Mutating a minibinder against a class I SAM-dependent methyltransferase

The target, a methyltransferase sequence from Pseudomonadota: MDTKDVTEANREAWEEAAPRHAAQNQKNLVTSFRDPAFSLLEDIEVVRLKAIGIEGKDVAQVCCNNGRELICVKRMGAARCVGFDGAQGFVDQARELAEAAQADCEFVCTNIYDMDPAHQGCFDVVVITIGVISWMPDLQAFFDILGNLLRPGGVLFIHEHHPILEMMKPGDPDDPVEFELSYFDKNPYVETGGLDYYSGETYDAKPATSFLHTMAEVIMAGLQTGMAVEHFEERPQHISNTWWNVEKQIDGFPMSYTLILRKQG

The starting binder, 87 residues long: SQQLEEMIEETEEAIEQLEEARESVDEEDAEILSEFIEFLKEYLESLEEMLETIGKENYSSKTTRKGLNLEHKEVMKIARHYLEKFG

Here is the predicted structure of the unmutated complex.
């Protein structure tokens, strides 16, 4: 599949889904963000961002969705904060949340593979959270873009589901633990109705395509961009209950990770 | 599904706790809590409808399960925020 065709289809699928997500929780998020103490960051993300020294830093979040995490990063004392997402509906939500939070965050609607060169070298920290890497058909090009956003000495922070889970069949605690894909499967995973479970409609949704990128491929993409591993931690904590069967039935299975990559110049 | 059953139970508990918290706050804060409680009740209904659907069909999409679980986690974080603030 052509990278441009895949990313355009994924962008269109998320554009279709964005208003539905707004209807589910946007009003409550707006109200919550009026409270300056409100935060949606995971404890481990707070720990890692403090260790990075986020205060006073210029931060980008790539694939920021409705910006809720970036706003929380701004509240931790970050300086300039810019969020990038391909879905205009999410960017619109993000601007509304930032206004409610009185957080001076900027949001840019763009296909990530078409990143404006004007952003190059503008950030001390780039943040990637759950639900981003598996959507990227060209992993190396994606990491090159992330690295180009960074100043020399800047860091890329990643907190994601462990990619080994993508080979596992999802399930509830009593469902059998089964392998569904090879960990090395390079075939795109195409879905036509999976982005908005509330719709209930049987229609030809725009296709959404995801990819299994192994842990080694993720780390090597960072190294080949000119970064070095500063921190890598595999964790038994589930970010979601998608593979609840694996978590409940297999002690010590790697469920998530944090990775910090430092740009070497 | 056990996942949806757990989400339903957590949502029901949050509603009960927030209804109790609402009784001890001023009118302005009670309105904020009432709006969130109404959202939780609508959310609960949609979870119950999904549970009925899944009991008749295989609900296997990875993307849908990831999205649902992340949304539920966010909803519960908001509930916890209100309980800490007003409870």

The target's site combined aromatic and aliphatic side chains (L29, F38, I130, L195, Y197, Y198, W243), acidic residues (D35, E42, E166, D172, E191) and a polar loop around N241. The binder met it mainly with helix 4, supported by helices 1 and 2. All structures and binding outcomes were computed, not measured. Each design was made from, and compared with, the best so far, called the working design. Mutations always refer to the binder.

1. T64I replaced a threonine early in helix 4 that rested against target Y197. The modelled interface improved, and this became the working design. Isoleucine lay against target L195, while binder S46 gained a hydrogen bond to the target's Y198 backbone. Exchanging a hydroxyl for more hydrocarbon probably suited the leucine neighbour.

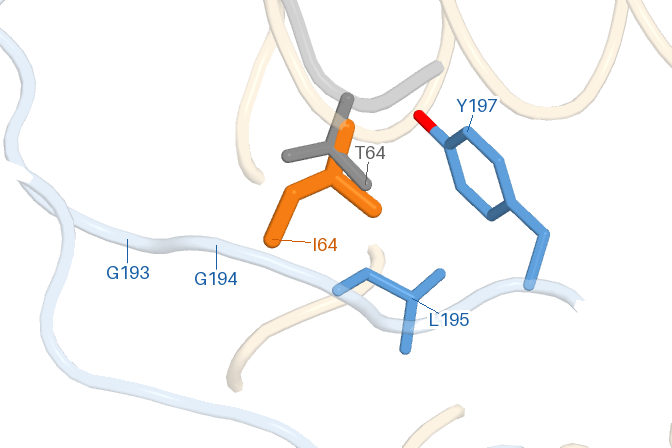
T64I beside target G193, G194, L195 and Y197, with the old side chain gray, the new one orange and target residues blue. Each close-up shows one of several predicted models, with close polar atoms joined by dashes; the description keeps to bonds found in a majority of the models.

2. N69D and H81V both altered helix 4, where N69 touched target N241, and H81 hydrogen-bonded to target D35 and leaned on F38. The design ranked worse and was dropped. Aspartate added hydrogen bonds to target N241, but valine kept only the F38 contact. Losing the bond to D35 may have outweighed the gain, although neither mutation was tested alone.

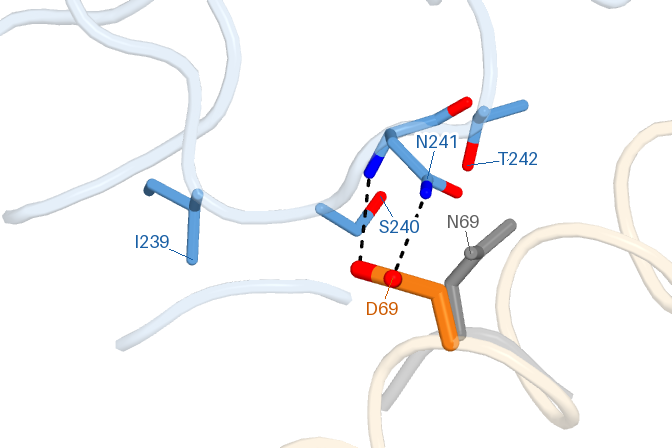
N69D beside target I239, S240, N241 and T242.

3. E42D, K66R and E71F came together. Binder E42, in helix 2, had no steady partner. In helix 4, K66 formed a salt bridge with target E166 and touched T242 and W243, while E71 lay against target Y197. The result was expected to be a stronger binder, and all three were carried forward. On the target, aspartate reached Y198, arginine kept the bridge to E166, and phenylalanine contacted N25 and Y197. An aromatic ring plausibly suited the tyrosine better than a carboxylate had, but the credit could not be divided.

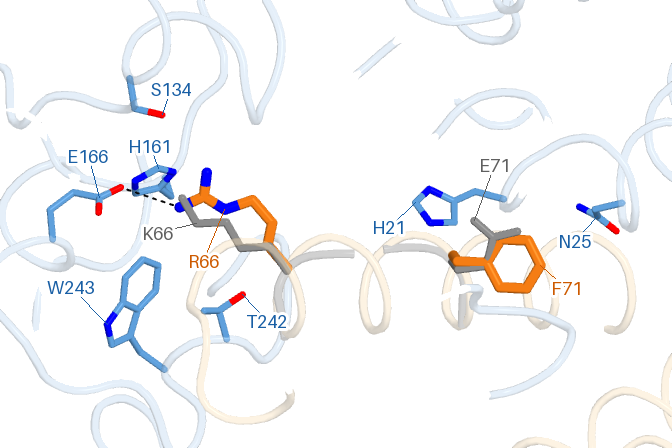
K66R and E71F among target H21, N25, H161, E166, T242 and W243.

4. S46A removed a helix 2 hydroxyl from a residue that bonded to the backbone of target Y198 and touched S199. The ranking was essentially unchanged, so serine stayed. Alanine sat against target Y198, suggesting that a small nonpolar contact could stand in for the hydrogen bond.

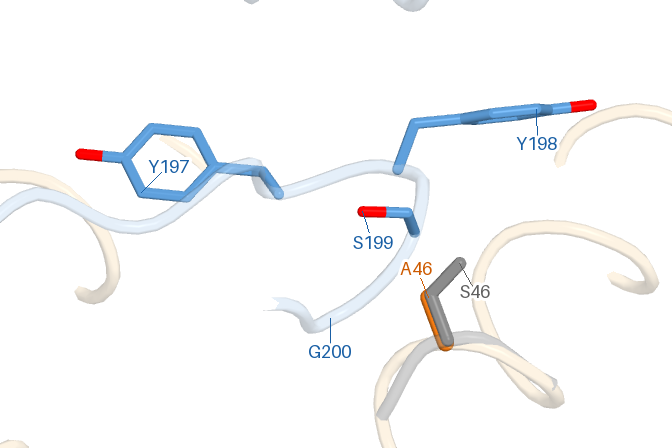
S46A beside target Y197, Y198, S199 and G200.

5. I64P replaced the isoleucine nestled against target G193, G194 and L195. By the model, this design was less likely to bind, and isoleucine was retained. Proline touched target Y197 instead, and binder F39 lost contact with target Q24 and N25. Like the original threonine, proline missed L195, which supported the inference that reaching this leucine mattered.

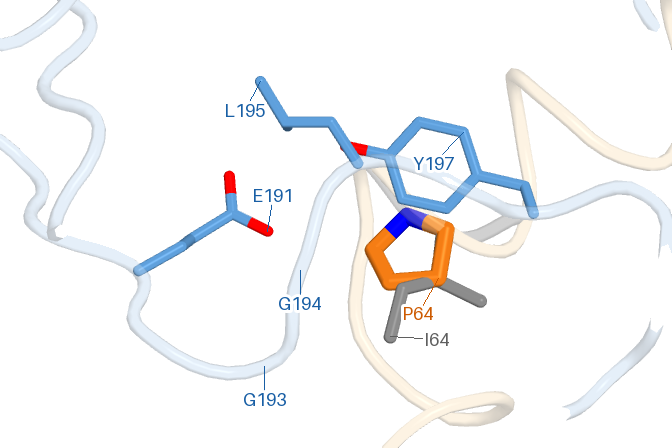
I64P near target E191, G193, G194, L195 and Y197.

6. Y43F, L68Q and I78P changed three packing residues. Y43, in helix 2, met target Y198; in helix 4, L68 met target Y197 and I78 met target L29 and F38. The design ranked far worse and was discarded. No reliable bound arrangement emerged, so contacts could not explain the result. Proline, which lacks a backbone NH, may have disrupted helix 4, though the polar glutamine or the missing tyrosine hydroxyl could also have contributed.

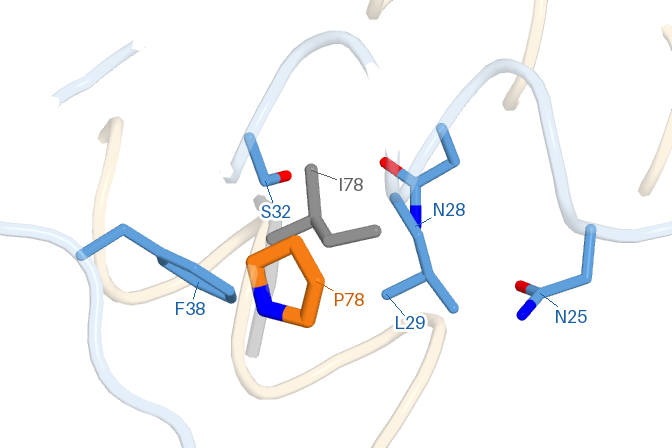
I78P near target N25, N28, L29, S32 and F38.

7. Q3R lengthened a helix 1 side chain that lay against target W244. Predicted binding held about level, and the mutation was not kept. Arginine preserved that contact and bonded to target D172 through its own backbone, so the added charge apparently found little use.

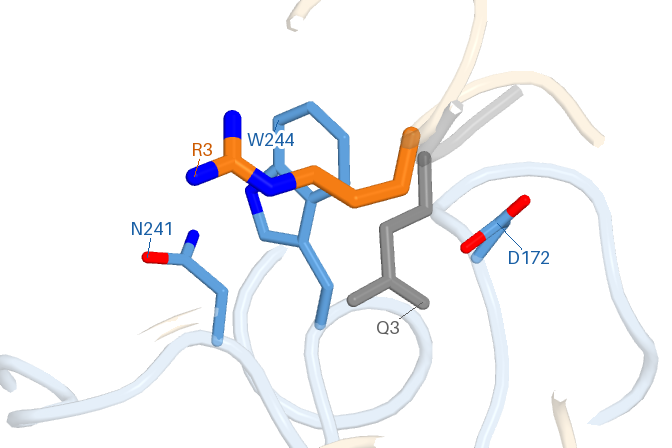
Q3R near target D172, N241 and W244.

8. K62Y and L68V both fell in helix 4. K62 formed a salt bridge with target E166, touched P170 and W243, and bonded through its backbone to E191; L68 rested on target Y197. The design ranked about the same and was set aside. Tyrosine hydrogen-bonded to E166 and kept the P170 and W243 contacts, while valine still reached Y197. Both seemed to be adequate substitutes, unless opposite effects cancelled.

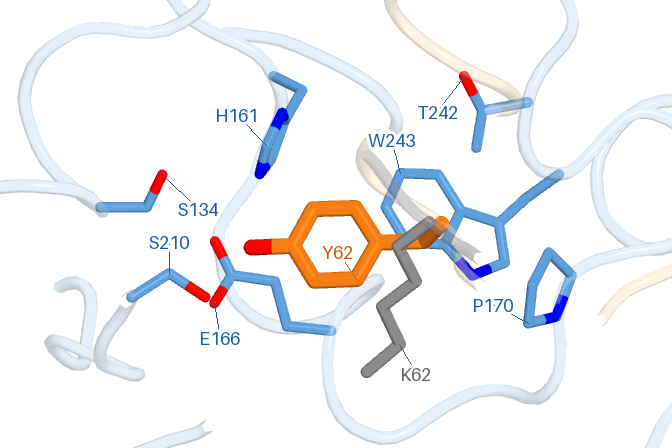
K62Y among target E166, P170, S210 and W243.

9. L70W, K77I and Y82L ran along helix 4. L70 touched target S240, K77 paired with target E42 and bonded to the backbone of L40, and Y82 hydrogen-bonded to target S32. The modelled interface deteriorated, and none was adopted. Tryptophan met target R68 and isoleucine lay on target F38 and L40, but leucine found no lasting partner. The added nonpolar contact probably failed to repay the lost polar bonds.

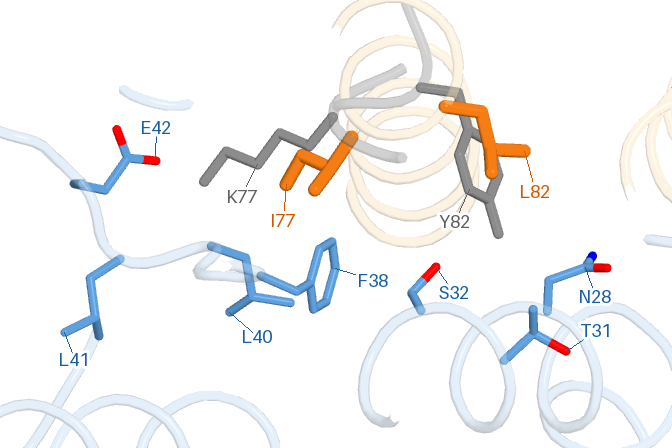
K77I and Y82L near target S32, F38, L40 and E42.

10. N69T put a branched side chain where asparagine touched target N241. The ranking scarcely moved, and asparagine remained. Threonine made the same contact without adding hydrogen bonds, a likely reason for the even exchange.

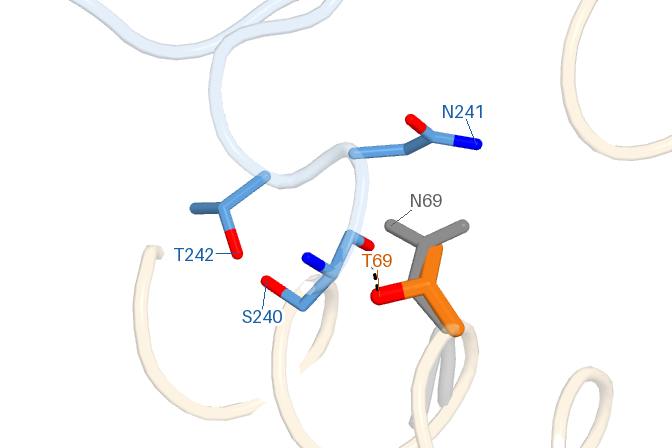
N69T beside target S240, N241 and T242.

11. R65W replaced a helix 4 arginine that paired with target D172 and lay along P170, G171 and T242. The design was about as likely to bind, by the model, and was not taken forward. Tryptophan only grazed target T242. The salt bridge may have been dispensable, or offset by new hydrogen bonds elsewhere, including one from binder R66 to target H161.

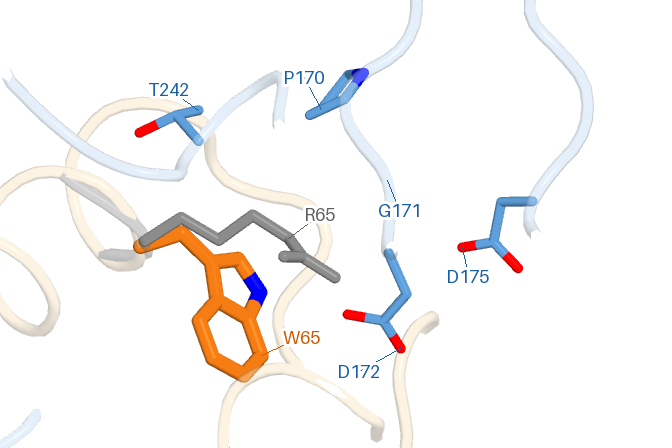
R65W near target P170, G171, D172 and T242.

12. I32Y enlarged a helix 2 residue that just brushed target T31. The modelled interface was neither better nor worse, so isoleucine stayed. Tyrosine made equally little contact, suggesting that this position was peripheral.

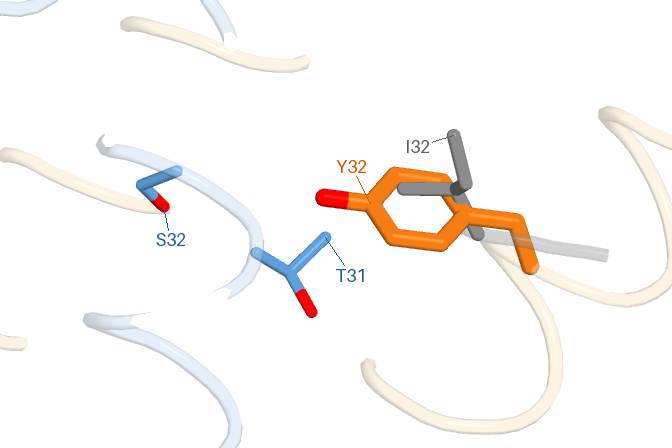
I32Y near target T31 and S32.

13. R66Q and K73Y removed positive charges from helix 4. R66 paired with target E166, while K73 paired with target E42 and bonded to the backbone of I239. This design was expected to be a weaker binder and was dropped. Glutamine hardly reached target G131 and T242. Tyrosine hydrogen-bonded to target E42, but binder K77 lost its own bridge to that residue. Giving up salt bridges with little in return was the likely cost.

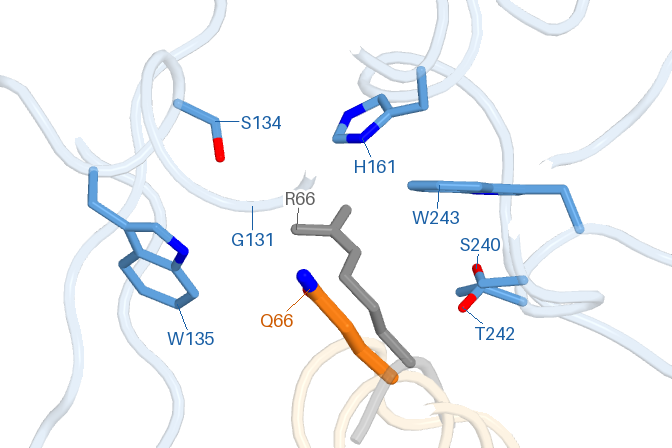
R66Q among target G131, H161, T242 and W243.

14. R66M and N69D replaced the arginine paired with target E166 and the asparagine touching target N241. The design ranked better, and both mutations were kept. Methionine settled among target I130, H161, T242 and W243, while aspartate hydrogen-bonded to target S240 and N241. A flexible nonpolar chain probably filled this pocket as glutamine had not, making the salt bridge unnecessary. Aspartate's bonds had also appeared in design 2, hinting that H81V caused that decline, but neither mutation here was isolated.

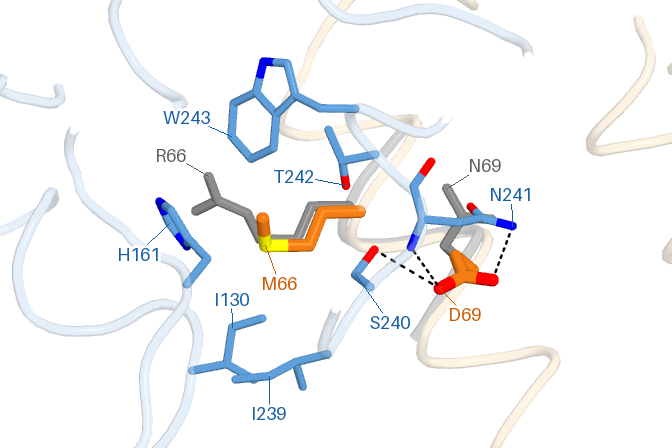
R66M and N69D among target I130, H161, S240, N241, T242 and W243.

Design 14 was the best overall. It carried E42D, T64I, K66M, N69D and E71F, ranked far better than the starting binder, and had a confidently predicted interface.

Its sequence: SQQLEEMIEETEEAIEQLEEARESVDEEDAEILSEFIEFLKDYLESLEEMLETIGKENYSSKTIRMGLDLFHKEVMKIARHYLEKFG

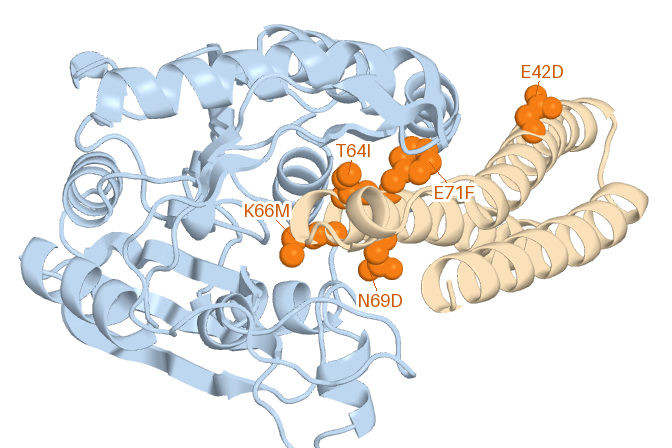
The final complex, with the target pale blue, the binder pale orange and side chains that differ from the start as orange spheres.

The predictions favored an interface carried by binder helix 4, with nonpolar side chains matched to particular target surfaces. The clearest case was isoleucine at 64, against target L195. Support from combined mutations extended to methionine at 66 near target I130 and W243, phenylalanine at 71 beside target Y197, and aspartate at 69 bonding to target S240 and N241. The better designs also retained I78 against target L29 and F38, and polar K73, K77 and H81 along the edge bearing target E42 and D35. Binder positions 3, 32, 46 and 65 tolerated the substitutions tried without predicted gain, as did 62 and 68 together. The predictions argued against proline at 64, probably also at 78, and against trading away the polar bonds along that acidic edge.